# Substitutions in a nanobody against an AbiEii/AbiGii family toxin

The starting design is a nanobody (VHH) that rests its CDR2 and CDR3 on helices and loops near the C-terminus of its target, a nucleotidyl transferase of the AbiEii/AbiGii toxin family. All structures and outcomes are computed predictions, and none is confirmed by experiment.

Target sequence: MISIDELNEVKNRRKTNLYYEEKEYLQYIFLNALSKFADNFVFKGGTCLRICYGLERASEDLDFSTGLSLKKIIGIIDQCLKDFALLNVNCNVYSKKEYQGNLRIEARFEGPLFNGNPSSTNTLKLDFNKRKVKNEVARVIPQLFSDVPAFTIVALDDKEILVEKIRALINRGQPRDLYDVWVLLNNSVILDKKLLSAKLKEEKSKLENIKIPSKEAYTRDLKELLHYLPSYEQVKDYVLGKIVYPAKK

Starting nanobody: EVQLVESGGRLVRTGGSLRLSCAASGFTFSEYSIGWFRQAPGKEREVVAAILRNGGNAWHADSVKGRFTISRDNAKNTVYLQMNSLKPEDTAVYYCAAFELLEDDIDETGYWGQGTQVTVSS

Here is the predicted structure of the unmutated complex.
Amino acid sequence: MISIDELNEVKNRRKTNLYYEEKEYLQYIFLNALSKFADNFVFKGGTCLRICYGLERASEDLDFSTGLSLKKIIGIIDQCLKDFALLNVNCNVYSKKEYQGNLRIEARFEGPLFNGNPSSTNTLKLDFNKRKVKNEVARVIPQLFSDVPAFTIVALDDKEILVEKIRALINRGQPRDLYDVWVLLNNSVILDKKLLSAKLKEEKSKLENIKIPSKEAYTRDLKELLHYLPSYEQVKDYVLGKIVYPAKK
Amino acid sequence: EVQLVESGGRLVRTGGSLRLSCAASGFTFSEYSIGWFRQAPGKEREVVAAILRNGGNAWHADSVKGRFTISRDNAKNTVYLQMNSLKPEDTAVYYCAAFELLEDDIDETGYWGQGTQVTVSS
């Protein structure tokens, strides 16, 4: 397990806070352990954007697509969680929920900030679903923490993550999804209209039903996840403009 | 039987204000995204503003942002374009259109009005 001093050095270099940097350390341990099974999982979502594509906001959950049975997923995750013990990080799974073939595992960890008080623990939420993906890419994750070597993970391509984030805006309208869509579009990720149309048809959704969060929710939910927060109006107007009149190509 | 009718276009002086209206008949306006488009002489038609069917999500082109405001009144089956601080370069025929997002060709799949002329004099 890394020291508090190393965690502080990474936090300062990464412009995060200690809580989110500890969470990222735990995410790296888990992803390194899961890399032994890389062919079975496609890493996606906001944390994939952060770790694989340089997203600046902190991200908490680990999201995966997999074709494995729930029994096999649980067995692999139990094996991956044993790697935490090798680093002297105590782990306790406190929730396993199955929903329509999906699996959510929540675990609590005694990481570098643990002081013996239960309030000083940190958590990971691991989400697994069977949604089909079309575009996978192998990504080498460089070493960030001294006791977690570089590893390779299979990630969802950023064009497909963009489409999934737009679908998330339709379904739930969270400020993080609006921010993530803005970052991807602003970084010239092309909106694949055919892929978006196909993914919306799977859920009988229409892009016109997109839910843009309020300015108040945007500021409240993102303030602690970012070093600085771009203006709500800039982000909203850019995203809507790209949806109404997407890039010509 | 589907009709979109624009109204309110006229001659105004630079710096003036004008409100365009688009009334729909023969369909439910609330089920579509609505846009205002304009075409100046010798230029291609361009989108000016759009409002999604959810009413609160409006977008304006950079050339008109802060000066023009699109709004929708679903009870009256009508969309408006409030145009302030008008400039000579705003002179164009203004069209209202109803369309679905992700359609490849709005000209082929959208419902279009006949247009209303706006002329801004120096």

Numbering runs sequentially along each chain, without an antibody scheme, and residues belong to the nanobody unless marked as the target's.

In CDR3, L101 lies against target L207, E208 and V244, and its backbone hydrogen bonds to that glutamate. L102 meets target K193, S197 and L207. In CDR2, R53 rests on target E208 and hydrogen bonds to target N209, near the like charge of target K206. N54 and N57 hydrogen bond to the target backbone at E208 and I210, respectively. W59 covers target L240 and G241, A50 meets target V244, and framework V47 contacts target Y245.

Each mutant is made from and compared with the baseline, the best design up to that point.

## 1. Positions 100 and 101

The mutant with E100->Y and L101->H is predicted to bind far more weakly. In the baseline, E100 only grazes target E208, whereas L101 sits against the nonpolar target L207 and V244. A polar histidine may suit that patch poorly, but the mutant has no reliable pose, and the tyrosine could also contribute.

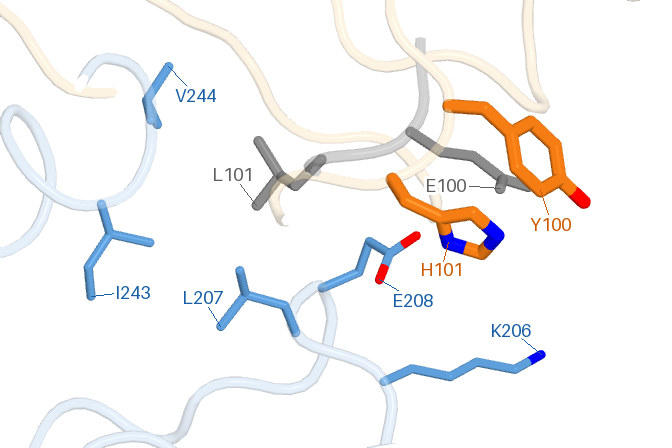
L101->H and E100->Y, with old side chains in gray, new ones in orange, and target K206, L207, E208, I243 and V244 in blue. Here and below, any dashes link polar atoms that lie close in one sampled model; the description keeps to bonds found in a majority of the models.

## 2. Positions 57 and 102

N57->F with L102->M gives a predicted loss. Phenylalanine cannot make the hydrogen bond that N57 offers the backbone of target I210, and a flexible methionine may fit less snugly than leucine against target K193, S197 and L207. Both explanations are inferences, since the mutant's placement is uncertain.

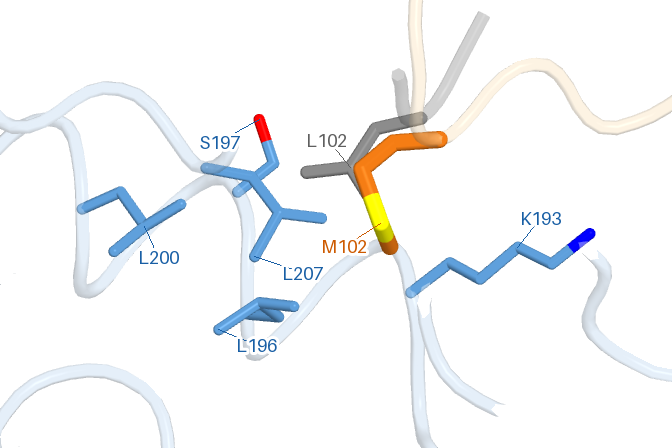
L102->M beside target K193, L196, S197, L200 and L207.

## 3. Positions 33 and 101

Combining S33->R and L101->I brings a large predicted loss, with no dependable model of the new contacts. S33 just reaches target E208, and arginine, although opposite in charge to that glutamate, may be too bulky here. Isoleucine stays hydrophobic but branches nearer the backbone, which could disturb the fit against target L207 and V244.

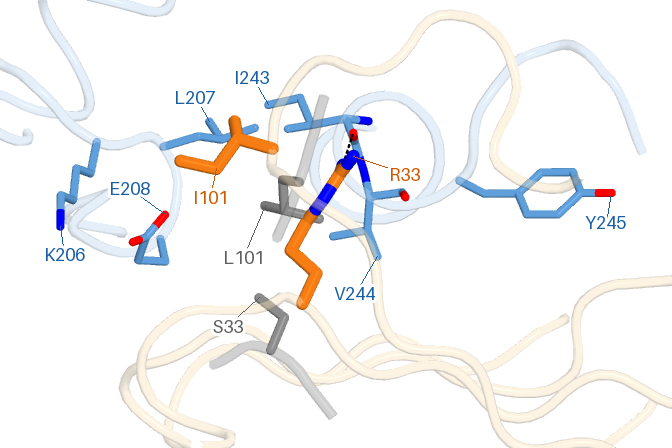
L101->I and S33->R with target K206, L207, E208, I243, V244 and Y245.

## 4. Positions 101 and 102

With L101->F and L102->P, predicted binding is much weaker. Both leucines that contact target L207 are replaced, and no clear pose emerges. Phenylalanine needs more room, while proline restricts the backbone and may reshape the CDR3 segment that hydrogen bonds to target E208.

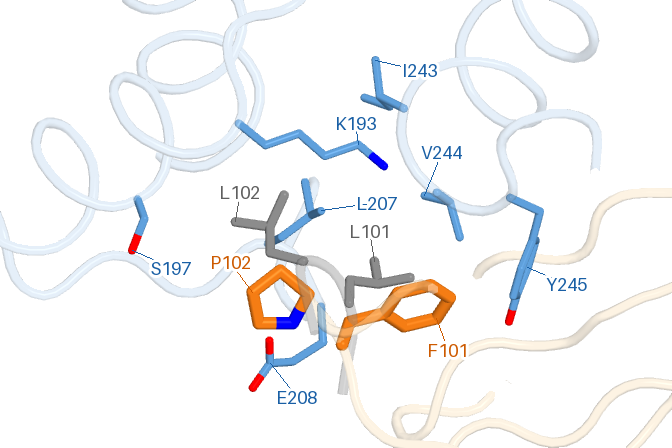
L102->P and L101->F near target K193, S197, L207, E208 and V244.

## 5. Positions 52 and 100

L52->G and E100->M together produce a large predicted loss, so the starting design remains the baseline. L52 only brushes target E208, I210 and V244, and E100 is similarly peripheral. These light contacts do not explain the result, and the mutant cannot be placed with confidence. Glycine may loosen CDR2 by removing a supporting side chain.

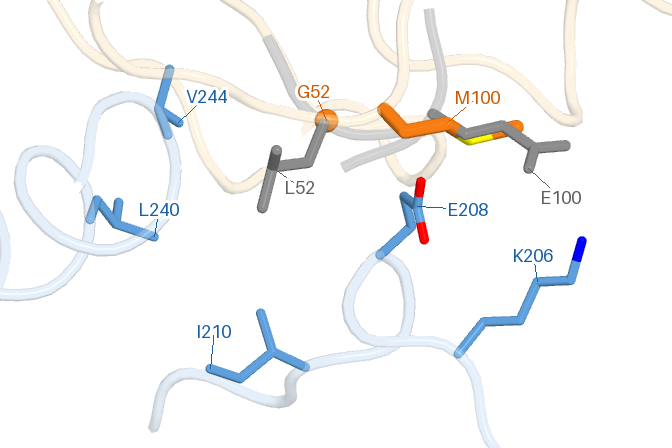
L52->G and E100->M laid onto the baseline pose, with target K206, E208, I210, L240 and V244.

## 6. Positions 53 and 56

The mutant carrying R53->Q and G56->D is predicted to bind more tightly and becomes the baseline. Q53 still rests on target E208, giving up the hydrogen bond to target N209 but removing a positive charge near target K206. Position 56 has no consistent target contact before or after.

Elsewhere, target K193 gains a salt bridge with D104 and a hydrogen bond with the L102 backbone, while the L101 backbone loses its bond to target E208. The gain could reflect reduced repulsion or this CDR3 adjustment, and cannot be assigned to either substitution.

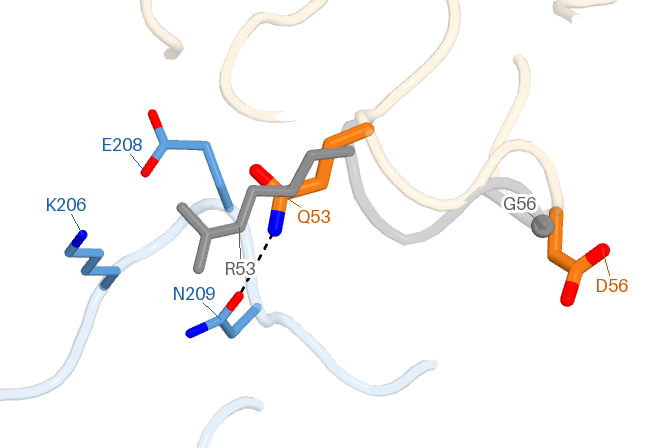
R53->Q and G56->D with target K206, E208 and N209.

## 7. Positions 33 and 53

S33->T with Q53->R yields a large predicted gain, and both are carried forward. T33 lightly touches target E208, whereas S33 has no stable contact in the baseline. R53 recovers its hydrogen bond to target N209, along with its proximity to target K206.

The L101 backbone bonds to target E208 again, and L102 trades its backbone bond to target K193 for packing against target L196 and S197. The design now differs from the start only by T33 and D56, so its advantage over the start lies with one or both of those.

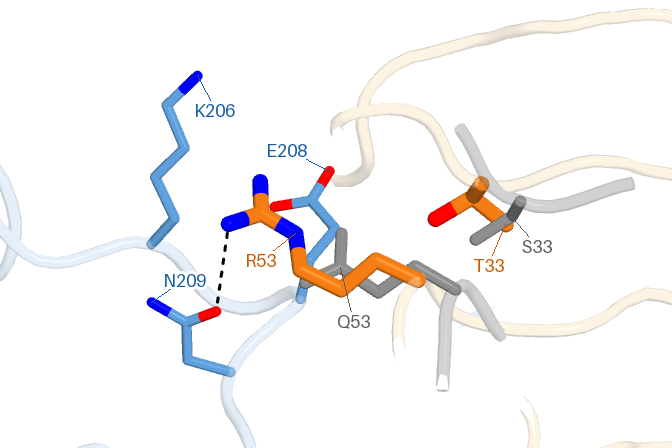
Q53->R and S33->T beside target K206, E208 and N209.

## 8. Positions 52 and 102

The L52->R and L102->V mutant is predicted to bind far more weakly, and its position on the target is unresolved. Valine is probably too short to span target K193, L196, S197 and L207 as L102 does. Arginine also puts a long, charged side chain where L52 skims the nonpolar target I210 and V244.

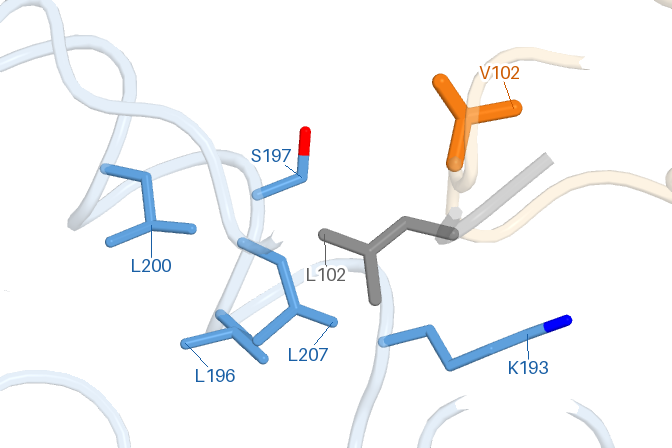
L102->V superimposed on the baseline pose, with target K193, L196, S197, L200 and L207.

## 9. Positions 101 and 104

L101->Y paired with D104->Y causes a large predicted loss. Tyrosine at 104 cannot keep the salt bridge with target K193, and at 101 it may crowd target L207 and V244. Without a trustworthy pose, these remain chemical inferences.

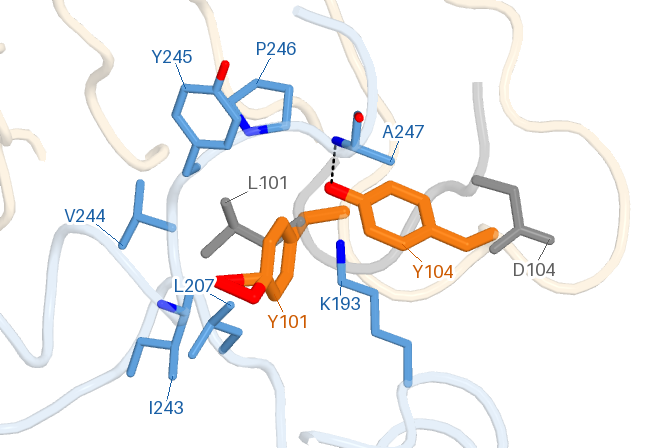
L101->Y and D104->Y among target K193, L207, I243, V244, Y245, P246 and A247.

## 10. Positions 53 and 101

R53->Q with L101->Y is predicted to bind much more weakly, and the new contacts are uncertain. The substitutions affect the hydrogen bond to target N209 and the packing against target L207 and V244. Because Q53 is compatible with a gain in mutant 6, tyrosine at 101 is the likelier cause.

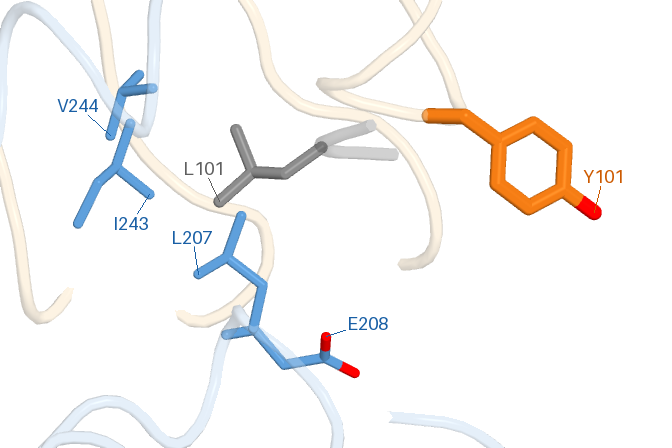
L101->Y against target L207, E208, I243 and V244.

## 11. Positions 100 and 104

E100->D and D104->S lead to a predicted loss. Where E100 makes only glancing contact, D100 holds its negative charge close to target E208. S104 gives up the salt bridge with target K193 and merely brushes target P246 and A247, while L102 loses its packing on that lysine. New hydrogen bonds, from W59 to the backbone of target D237 and from the L101 backbone to target K193, apparently do not compensate.

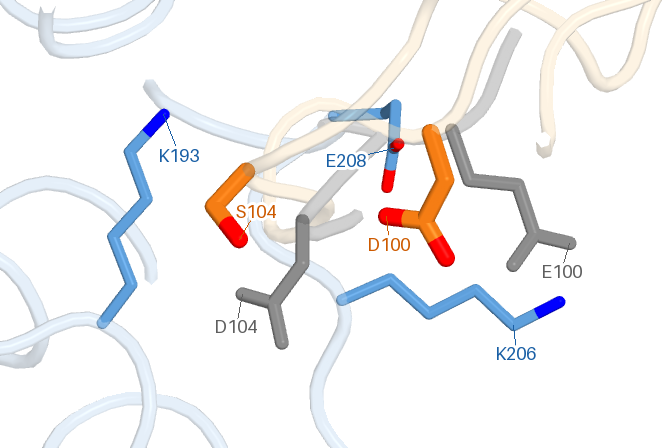
D104->S and E100->D with target K193, K206 and E208.

## 12. Positions 100 and 103

With E100->L and E103->D, the nanobody is predicted to bind more tightly, and both substitutions enter the baseline. L100 packs against target E208, which E100 hardly reaches. The shorter D103 loses a faint contact with target K193. Replacing an acid with a nonpolar side chain beside a target glutamate plausibly explains the gain, although the two substitutions are not tested separately.

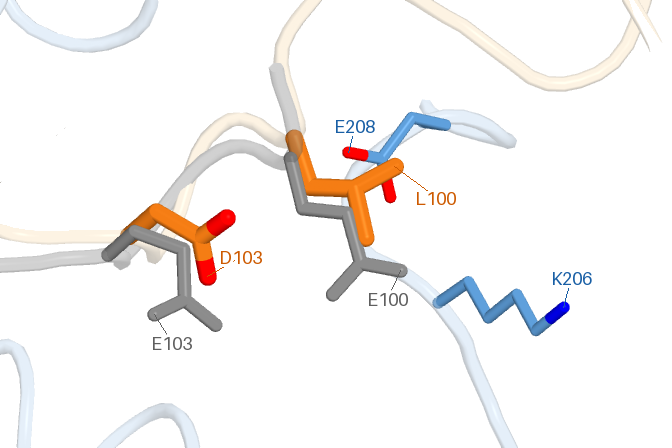
E100->L and E103->D with target K206 and E208.

## 13. Positions 99 and 101

F99->L with L101->E results in a large predicted loss and no well-defined pose. In the baseline, L101 lies among target L207, E208, I243 and V244, so glutamate would bring a charge into a mostly hydrophobic site next to another acid. F99 touches target V244 only lightly, though its replacement may also matter.

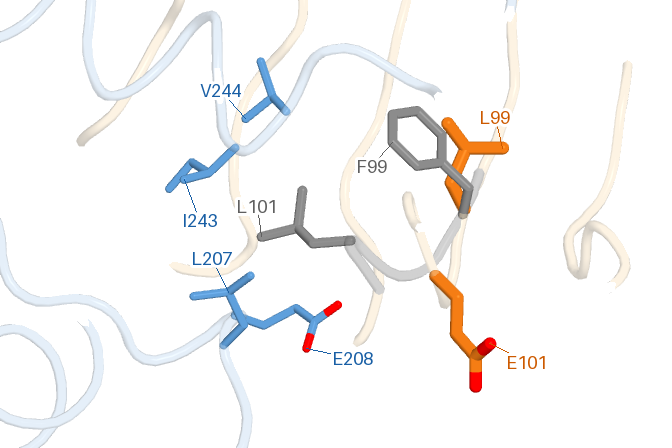
L101->E and F99->L laid onto the baseline pose, with target L207, E208, I243 and V244.

## 14. Positions 100 and 106

The mutant with L100->E and I106->L is predicted to bind more weakly. Position 106 contacts target P246 with either side chain, whereas E100 exchanges the leucine's packing on target E208 for marginal contact with target K206 and E208. Together with mutant 12, this suggests a preference for leucine over glutamate at 100.

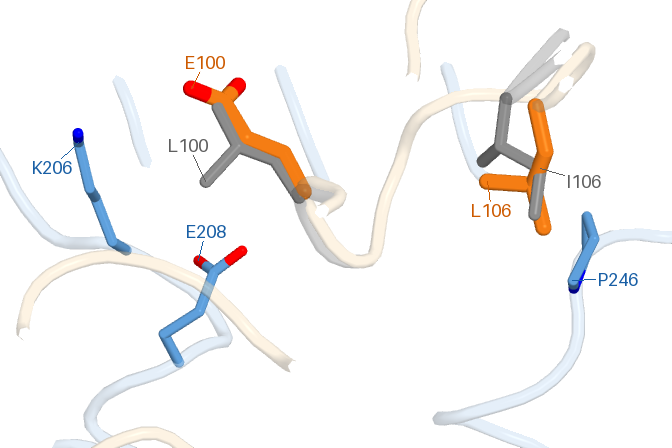
L100->E and I106->L near target K206, E208 and P246.

## 15. Positions 52 and 53

L52->I with R53->M leaves predicted binding essentially unchanged, and the baseline is retained. I52 packs against target E208, replacing light contacts with target I210, L240 and V244. M53 loses the arginine's contacts with target E208 and N209, but N54 gains a hydrogen bond to the latter. Neighbouring residues thus appear to take over the role of R53.

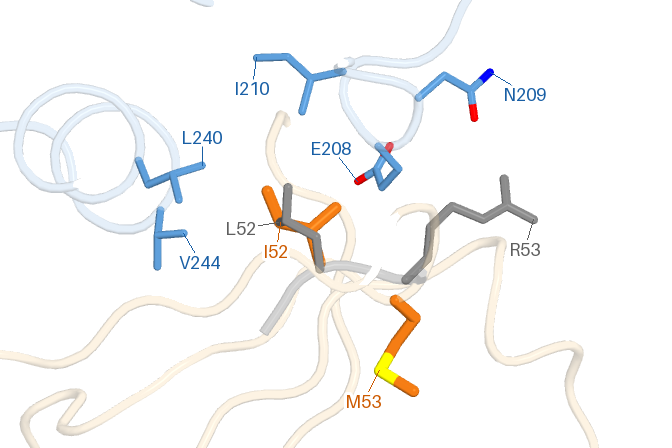
L52->I and R53->M with target E208, N209, I210, L240 and V244.

## Final design and the target's preferences

The best design is mutant 12, which differs from the start by S33->T, G56->D, E100->L and E103->D. It is predicted to bind far more tightly than the start, and its interface is modelled with moderate confidence.

Final nanobody: EVQLVESGGRLVRTGGSLRLSCAASGFTFSEYTIGWFRQAPGKEREVVAAILRNGDNAWHADSVKGRFTISRDNAKNTVYLQMNSLKPEDTAVYYCAAFLLLDDDIDETGYWGQGTQVTVSS

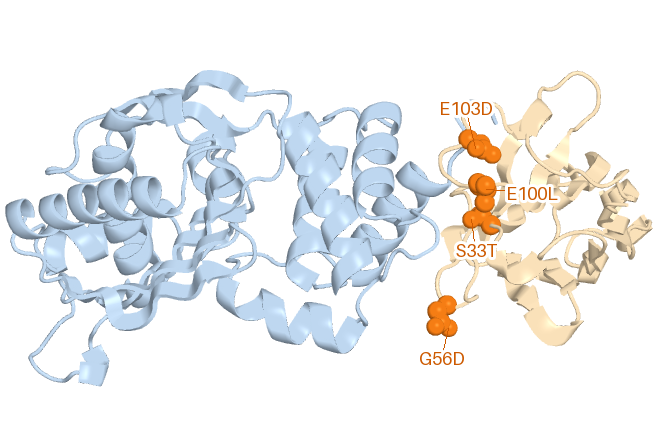
The whole final complex, with the target in pale blue, the nanobody in pale orange and side chains that differ from the start as orange spheres.

The predictions favor a run of leucines in CDR3: L100 on target E208, L101 among target L207, E208, I243 and V244, and L102 across target K193, L196, S197 and L207. Nonpolar V47, A50, W59 and I106 cover the target stretch from L240 to P246, while N57 meets target I212 and L240. Polar support comes from R53 bonding to target N209, the L101 backbone bonding to target E208, and a salt bridge between framework K65 and target D237. T33 and D56 are favored as a pair, and an acid at 104 appears worth keeping within reach of target K193. Position 53 tolerates more variety.

Because substitutions come in pairs, individual effects remain inferences. The predictions argue most strongly against replacing L101, where aromatic, polar, acidic and even isoleucine side chains all accompany large losses. They also disfavor methionine, proline or valine at 102, glycine or arginine at 52, and an acid at 100 beside target E208.